# Minibinder variants against a putative transposon-related DNA-binding protein

The target was a putative transposon-related DNA-binding protein from unclassified Caudoviricetes, possibly a single domain of it.

Target sequence: MDIMLKRMLSLIPKKENGKYVHGAKKEFCEAIGAPTNIVSEWEGGKTKSYRNYLYVVSAKYNVSVEWLKGETDEKGIKKGPIPEDEADNMMNPDYLKLNAANRAAIDAAIAAFLASQKSED

Starting binder: MSLEEEIEEMLDSIERTIERLKREAEGDEDLEEEVEQLELLHRGLKGVYERAMRRGNKAEAALNKLIDVLEFLAENVEDVEEEIEEANQ

Predicted starting complex, target first:
């Protein structure tokens, strides 16, 4: 199983016997905007569409993209609120039409430039 | 090649591919919607880049992160391209 998929699925609550807690897969899918049966399809190897949810899983579960990609063992990130002037940009009609997965991707790009701007102080 | 040149080349290459996919998806509402999502994300990322350049915000870490997001977009473009090819066989 691919490391990204393993790490994504590790975020879904499991019982001590290794089976998912009842309803946990459905809650995970709803949180990231994915079809409710998609986790079973990922586990069966029918699709690699979990890659499309990289940034939204990162945002919803407070884990780094680098951890999901297997580039680091450090799991969590801390993320501050987006400043008000960037929130106004997010009211752009194009931004409002983005699905959750792609919106999270653009948010990650915005955050990177905001973080670099603040670090110069 | 500078990171800025790399980003600009990626934006241009992705744009050309998306424009082709728009034509190939015509008549299929589901494919048209998928291609529209690619176009919206591409336009948004281009806007983020252009705004950063106007503000002089050229931090290497931020440019590298934008490249990572553009790679994510490029992978999604390839996935939709493959889906369109399968639909048209």
């Amino acid at each position: 199983m691919d490391i990204m998929l393993k790490r994504m699925l590790s975020l879904i609550p499991k019982k001590e016997n290794g089976k998912y807690v009842h309803g946990a897969k459905k809650e995970f899918c709803e949180a990231i905007g994915a079809p409710t049966n998609i986790v079973s399809e990922w586990e069966g190897g029918k699709t690699k569409s979990y890659r499309n949810y990289l940034y939204v899983v990162s945002a919803k579960y407070n884990v780094s993209v680098e951890w999901l990609k297997g580039e680091t063992d450090e799991k969590g990130i801390k993320k501050g609120p987006i400043p008000e002037d960037e929130a106004d940009n997010m009211m752009n009609p194009d931004y409002l039409k983005l699905n959750a997965a792609n919106r999270a991707a653009i948010d990650a790009a915005i955050a990177a430039f905001l973080a670099s701007q603040k670090s110069e102080d | 090649m500078s990171l800025e040149e790399e980003i600009e080349e990626m934006l241009d290459s992705i744009e050309r591919t998306i424009e082709r996919l728009k034509r190939e998806a015509e008549g299929d509402e589901d494919l048209e919607e998928e291609v529209e999502q690619l176009e919206l994300l591409h336009r948004g990322l281009k806007g983020v880049y252009e705004r950063a350049m106007r503000r002089g915000n050229k931090a290497e870490a931020a440019l590298n992160k934008l490249i990572d997001v553009l790679e994510f977009l490029a992978e999604n473009v390839e996935d939709v391209e493959e889906e369109i090819e399968e639909a048209n066989q």

All structures and mutation effects were computed by a predictive model, not measured.

## 1. Arg55 to Phe

The starting binder was the first reference. Its Arg55, in helix 2, had no consistent contact with the target and was mutated to Phe. Predicted affinity was essentially unchanged, and the reference was kept. The ring found no steady partner either, which probably explained the indifference.

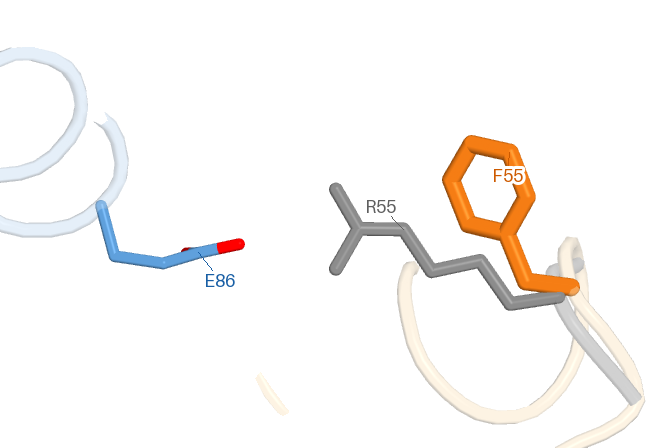
Binder Arg55 to Phe near target Glu86, with the old side chain gray, the new one orange and target residues blue. Only one of the repeated predictions is pictured each time, with dashes for its possible hydrogen bonds; the discussion ignores those that don't recur across predictions.

## 2. Leu41 to Ile

Binder Leu41, which lay against target Asn102 from helix 2, became Ile. The variant was predicted to bind about as well as the reference and was not adopted. Ile kept that contact and also reached target Ile106. The site apparently accepted either of these similarly sized aliphatic residues.

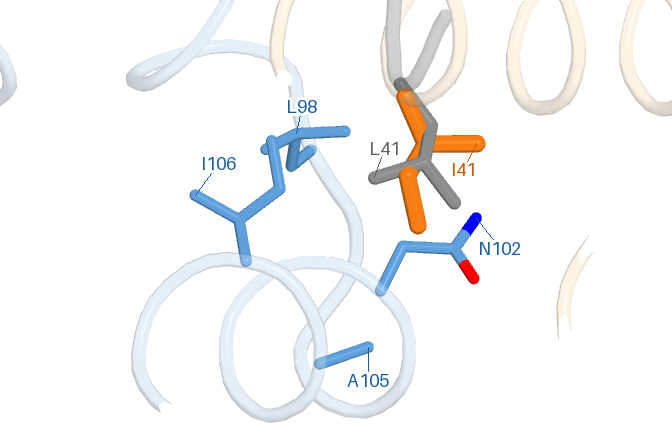
Binder Leu41 to Ile beside target Leu98, Asn102, Ala105 and Ile106.

## 3. Leu41 to His, Arg43 to Asn, Gly44 to Trp

In binder helix 2, Leu41 had touched target Asn102, Arg43 had formed a salt bridge with target Asp94, and Gly44 had grazed target Ile106. Mutating them to His, Asn and Trp was predicted to impair binding, so the reference stood. No reliable binding arrangement emerged. Two new rings may have crowded the interface, but the individual effects could not be separated.

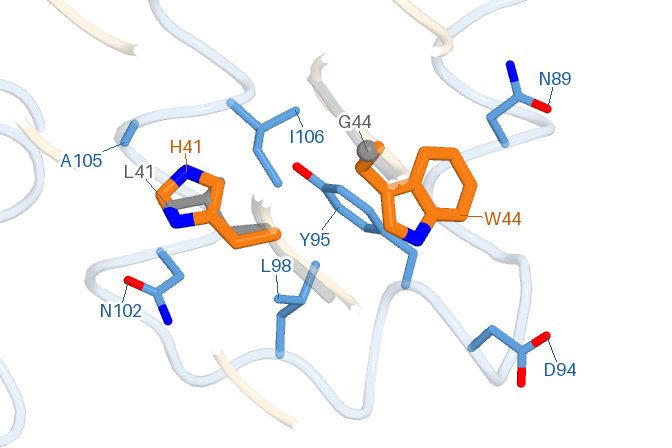
Binder Leu41 to His and Gly44 to Trp, with target Tyr95, Leu98, Asn102 and Ile106.

## 4. Val48 to Ile, Leu66 to Val

Binder Val48 in helix 2 sat against target Ile106, Ile110 and Phe113, while Leu66 in helix 3 also met Phe113. Lengthening the first to Ile and shortening the second to Val left predicted affinity about level, and neither was retained. Both kept their partners, and binder Asn76 picked up target Asn52. The hydrophobic packing seemed to accommodate this paired exchange.

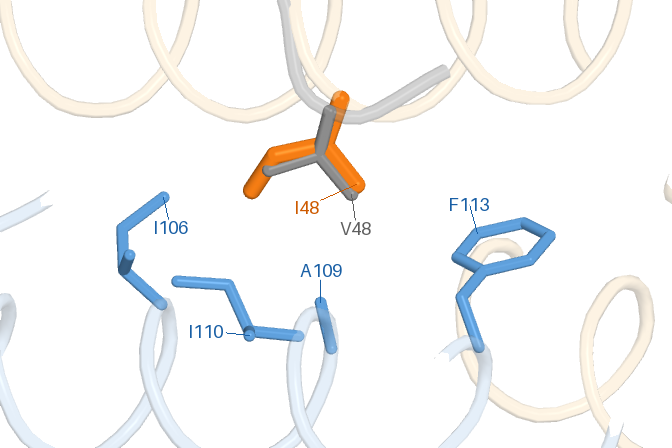
Binder Val48 to Ile among target Ile106, Ala109, Ile110 and Phe113.

## 5. Arg43 to Asp, Arg51 to Lys

Two arginines in binder helix 2 changed: Arg43, the partner of target Asp94, to Asp, and Arg51, only brushing target Asn89, to Lys. The pair was expected neither to help nor to hurt, and the reference stayed. Asp43 had no stable contact, while Lys51 formed a salt bridge with target Asp88. Perhaps the new ion pair offset the lost one, or neither mattered much.

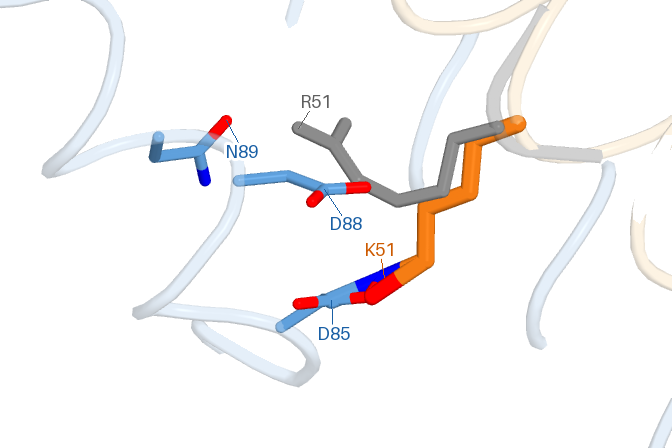
Binder Arg51 to Lys near target Asp85, Asp88 and Asn89.

## 6. Leu41 to Lys, Arg51 to Phe, Ala59 to Phe

Binder Leu41 had rested on target Asn102, whereas Arg51 and the loop residue Ala59 had only skimmed target Asn89 and Ser116, respectively. With Lys, Phe and Phe in their places, predicted affinity was much lower, and the variant was dropped. The model could not place the binder with confidence. Burying a charge at position 41 was one plausible cost, though either new ring could have contributed.

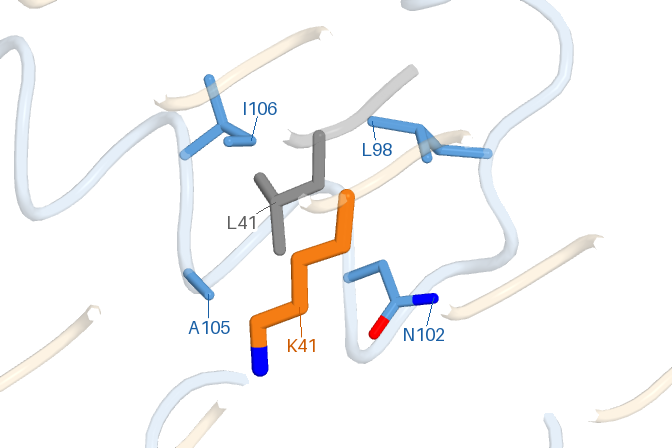
Binder Leu41 to Lys beside target Leu98, Asn102, Ala105 and Ile106.

## 7. Phe72 to Trp, Asp79 to Trp

In binder helix 3, Phe72 contacted target Asn52, Tyr55 and Ala105, and Asp79 was paired with target Arg51. Both became Trp. This variant was predicted to bind better and became the reference.

Trp72 kept the old partners, added target Leu54 and hydrogen-bonded to the backbone of target Arg51. Trp79 lay against target Lys48 and Ser49, while binder Glu75 took over the salt bridge to target Arg51. An indole offers more surface than a phenyl ring, plus an NH donor, which may have suited this partly polar patch. Neither Trp was tested alone.

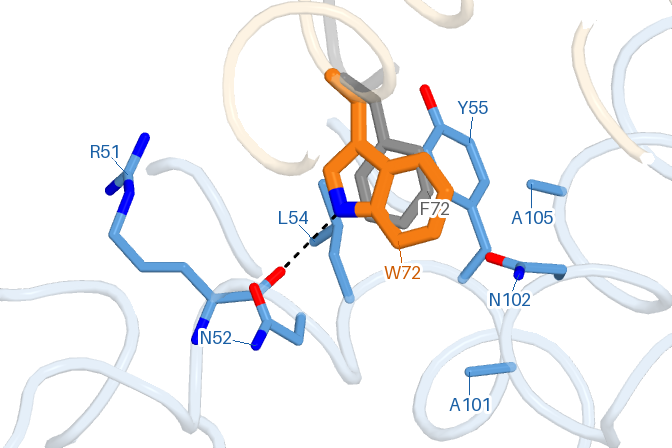
Binder Phe72 to Trp with target Arg51, Asn52, Leu54, Tyr55 and Ala105.

## 8. Arg43 to Glu, Arg51 to Phe, Leu66 to Val

Binder Arg43 had paired with target Asp94, binder Arg51 had lacked a regular partner, and Leu66 had touched target Phe113. Changing them to Glu, Phe and Val was predicted to impair binding severely, so none was kept.

Glu43 put a negative charge near target Asp94, Phe51 met target Asn89 and Met90, and Val66 still reached Phe113. Elsewhere, contacts shifted and binder Glu75 lost its salt bridge. Repulsion may have contributed, but Asp43 had been tolerated in variant 5, so charge alone was an incomplete explanation.

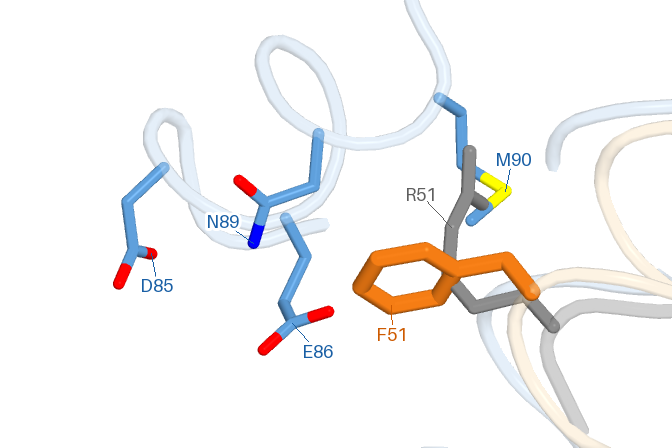
Binder Arg51 to Phe near target Asp85, Glu86, Asn89 and Met90.

## 9. Leu41 to Trp, Arg43 to Lys

Binder Leu41, now touching target Asn102 and Ile106, became Trp, and Arg43, bridged to target Asp94, became Lys. The variant was predicted to bind far worse and was set aside. Its position on the target was uncertain. Since Lys preserved the charge, the likelier cause was an indole too bulky for the space Leu had filled.

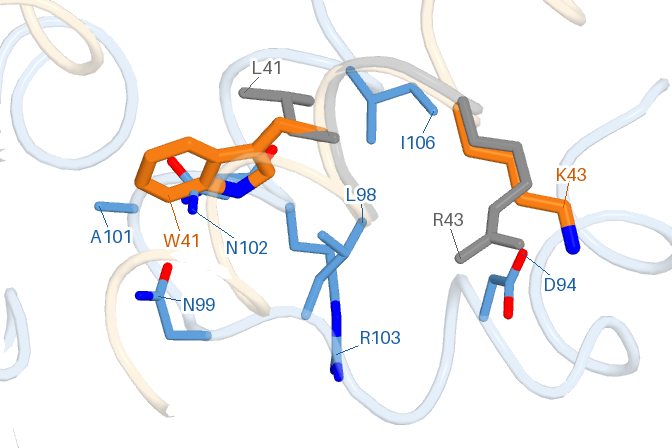
Binder Leu41 to Trp and Arg43 to Lys, overlaid on the reference pose, with target Asp94, Leu98, Asn102 and Ile106.

## 10. Leu66 to Val

Binder Leu66, in contact with target Phe113, was mutated to Val on its own. Predicted affinity was lower, and Leu stayed. Val still touched the ring, so the contacts did not explain the loss. A shorter, β-branched residue may have packed less snugly or suited the helix less well. In variant 4, the larger Ile48 or the different background might have masked that cost.

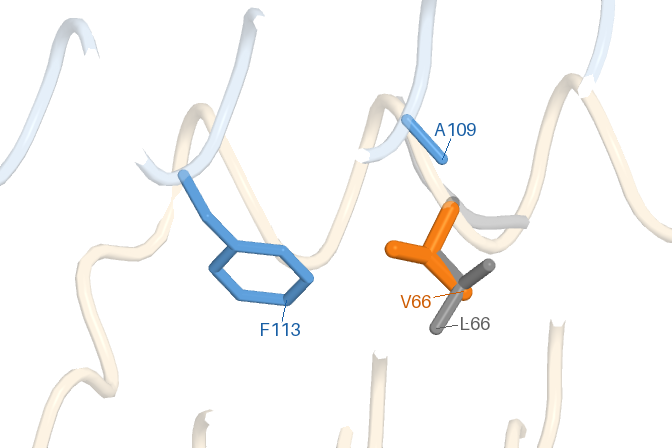
Binder Leu66 to Val beside target Ala109 and Phe113.

## 11. Ala52 to Thr, Asp68 to Pro, Glu75 to Lys

Binder Ala52 in helix 2 abutted target Phe113. In helix 3, Asp68 was at the fringe of target Tyr55 and Lys69, and Glu75 paired with target Arg51. Substituting Thr, Pro and Lys was expected to hurt greatly, and the reference was unchanged. No dependable complex was modelled. Pro could have disrupted the helix, Lys could have repelled target Arg51, and Thr could have crowded Phe113.

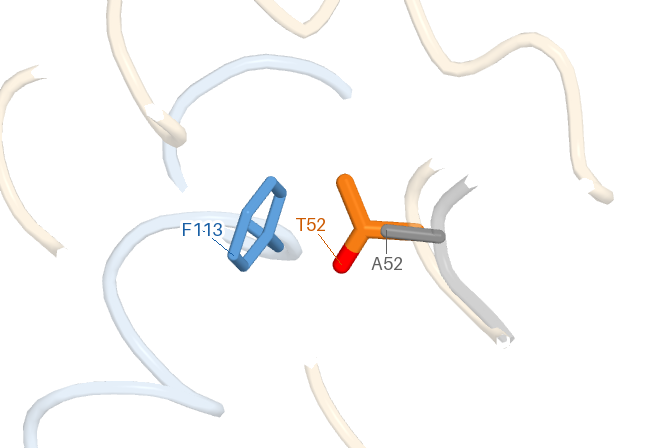
Binder Ala52 to Thr, overlaid on the reference pose, next to target Phe113.

## 12. Glu36 to Trp, Arg51 to Leu, Leu63 to Arg

Binder Glu36 and Arg51 in helix 2 had no lasting target contacts, while Leu63 in helix 3 leaned on target Phe113. They became Trp, Leu and Arg. The variant was predicted to bind worse and was not carried forward.

Trp36 reached target Lys97, Leu51 reached target Met90, and Arg63 remained against Phe113. The added packing may have been outweighed by a charge in the hydrophobic cluster, or by the accompanying loss of the salt bridge between binder Glu75 and target Arg51.

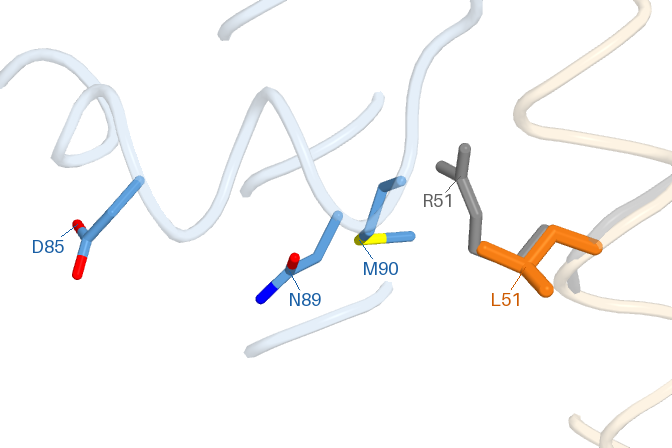
Binder Arg51 to Leu near target Asp85, Asn89 and Met90.

## 13. Leu73 to Met

Binder Leu73 in helix 3, which did not consistently touch the target, became Met. The mutation was predicted to improve binding and entered the reference. Met made no steady target contact either. Binder Leu40 gained target Leu98, and Val48 shifted from target Ile106 to Ala109, but the same shifts had occurred in variant 8. The contacts thus gave no clear reason, although flexible Met may have adjusted the binder's internal packing.

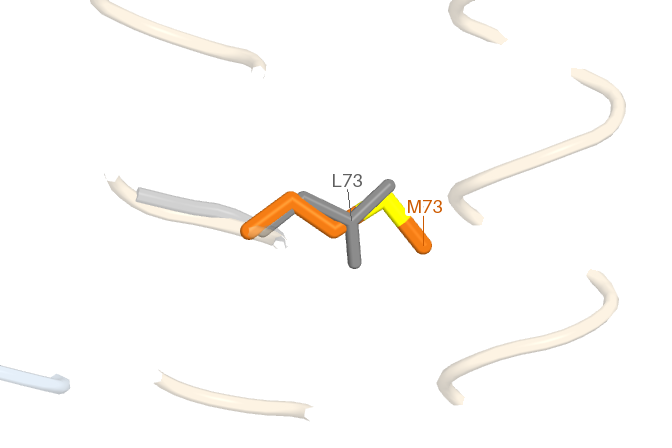
Binder Leu73 to Met, with no target residue close enough to be drawn.

## 14. Gly44 to Glu, Asn57 to Leu, Asn76 to Leu

Binder Gly44 lay just within reach of target Ile106, and the loop residue Asn57 hydrogen-bonded to target Ser116 and the Phe113 backbone. Asn76 in helix 3 made glancing contact with target Asn52 and Asn102. With Glu, Leu and Leu substituted, predicted affinity was higher, and all three joined the reference.

Glu44 hydrogen-bonded to target Asn92 and the Tyr95 backbone while lying along Tyr95 and Ile106. Leu57 traded hydrogen bonds for packing against target Phe113 and Gln117, and Leu76 settled on target Asn52. Binder Val69 lost target Ala105. Filling sparsely packed sites probably helped, and Glu favors a helix more than Gly does, but no single mutation could be credited.

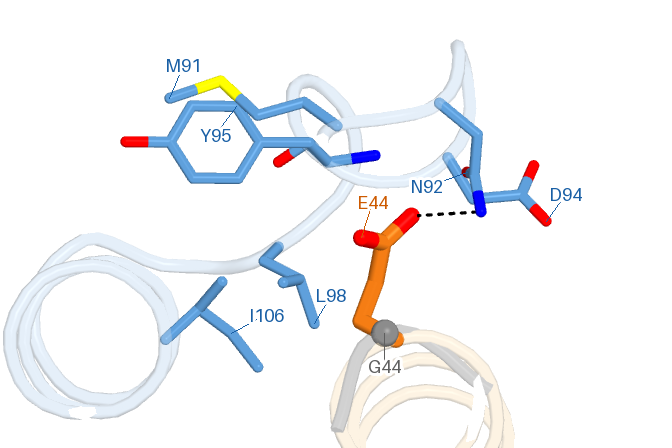
Binder Gly44 to Glu with target Asn92, Tyr95, Leu98 and Ile106.

## 15. Ala52 to Val, Lys65 to Arg, Asp68 to Met

Binder Ala52 touched target Phe113. In helix 3, Lys65 paired with target Glu66 and contacted Ala112, while Asp68 sat near that same acidic residue. Mutating them to Val, Arg and Met was predicted to impair binding sharply, and the reference held.

Val52 kept Phe113 and Arg65 kept Ala112, but the salt bridge to target Glu66 vanished and Met68 only grazed the target. Binder Val48 lost target Ala109, Trp72 lost target Asn52, and Glu75 lost target Arg51. Such scattered losses suggested a shifted binder, possibly from crowding at position 52, as suspected with Thr.

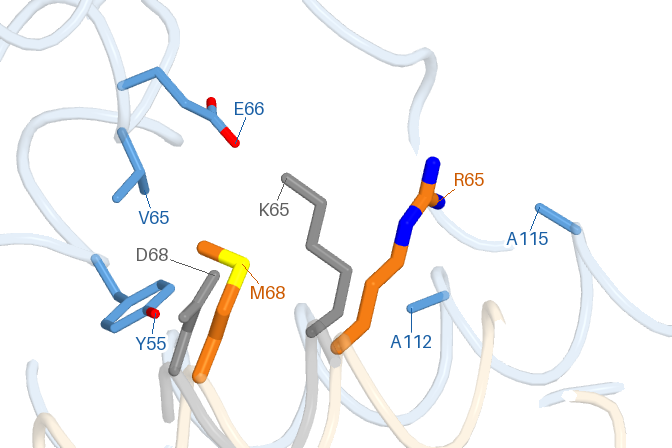
Binder Lys65 to Arg and Asp68 to Met near target Tyr55, Val65, Glu66 and Ala112.

## 16. Arg43 to Lys, Glu75 to Asp

Binder Arg43 and Glu75, paired with target Asp94 and Arg51 respectively, became Lys and Asp. Predicted affinity hardly moved, so the reference remained. Both salt bridges survived, probably because the charges did. Lys43 added a backbone hydrogen bond with target Asn92, and binder Arg55 exchanged a salt bridge with target Glu86 for contact with Met90. Tolerance of Lys43 pointed further toward Trp41 as the problem in variant 9.

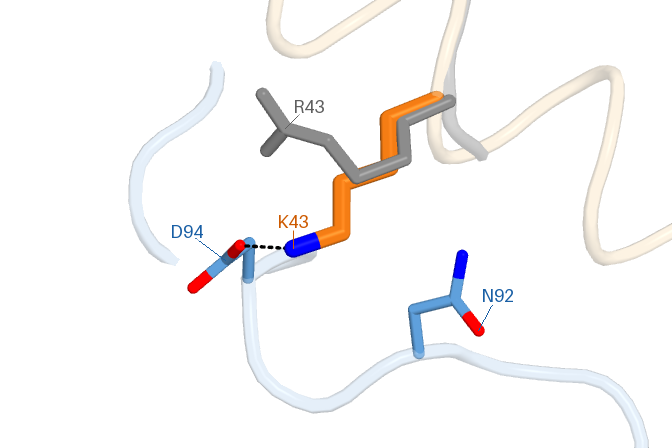
Binder Arg43 to Lys beside target Asn92 and Asp94.

## The best design and what the target favors

Variant 14 was the best overall, carrying Glu44, Leu57, Trp72, Met73, Leu76 and Trp79. It was predicted to bind far better than the starting design, with a confidently modelled interface.

Final binder: MSLEEEIEEMLDSIERTIERLKREAEGDEDLEEEVEQLELLHRELKGVYERAMRRGLKAEAALNKLIDVLEWMAELVEWVEEEIEEANQ

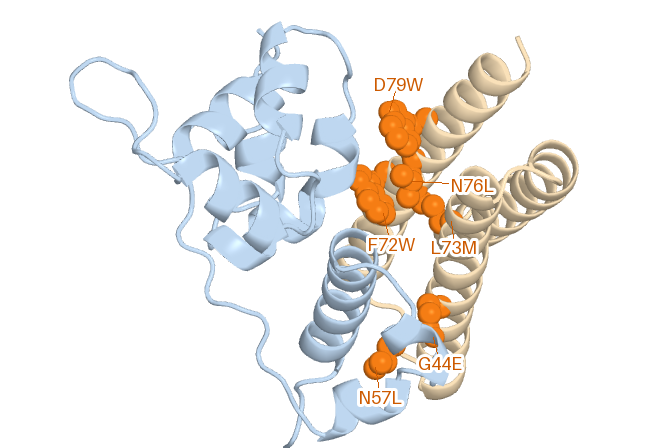
The final complex, with the target pale blue, the binder pale orange and side chains that differ from the start as orange spheres.

The predictions favored nonpolar packing around target Phe113, supplied by binder Val48, Ala52, Leu57, Ala62, Leu63 and Leu66, with Leu preferred to Val at 66. Toward target Leu98, Asn102 and Ile106, binder Leu40, Leu41 and Leu45 provided aliphatic surface, and Ile also served at 41. Binder Gln37, never varied, hydrogen-bonded around target Asn99.

Favored in combination were Trp72, Leu76 and Trp79 along the target surface from Ser49 to Tyr55, and a long hydrogen-bond acceptor, Glu44, toward target Asn92 and Tyr95. Met73 was favored without steady target contact. The best design also kept an acid at binder position 75 for target Arg51 and Lys65 for target Glu66, while the salt bridge from binder Arg43 appeared more dispensable.

The predictions argued against rings or charge at binder position 41, Trp at 44, β-branched residues at 52, Arg at 63, Pro at 68 and a positive charge at 75. Each of those warnings came from variants with several mutations and remained an inference.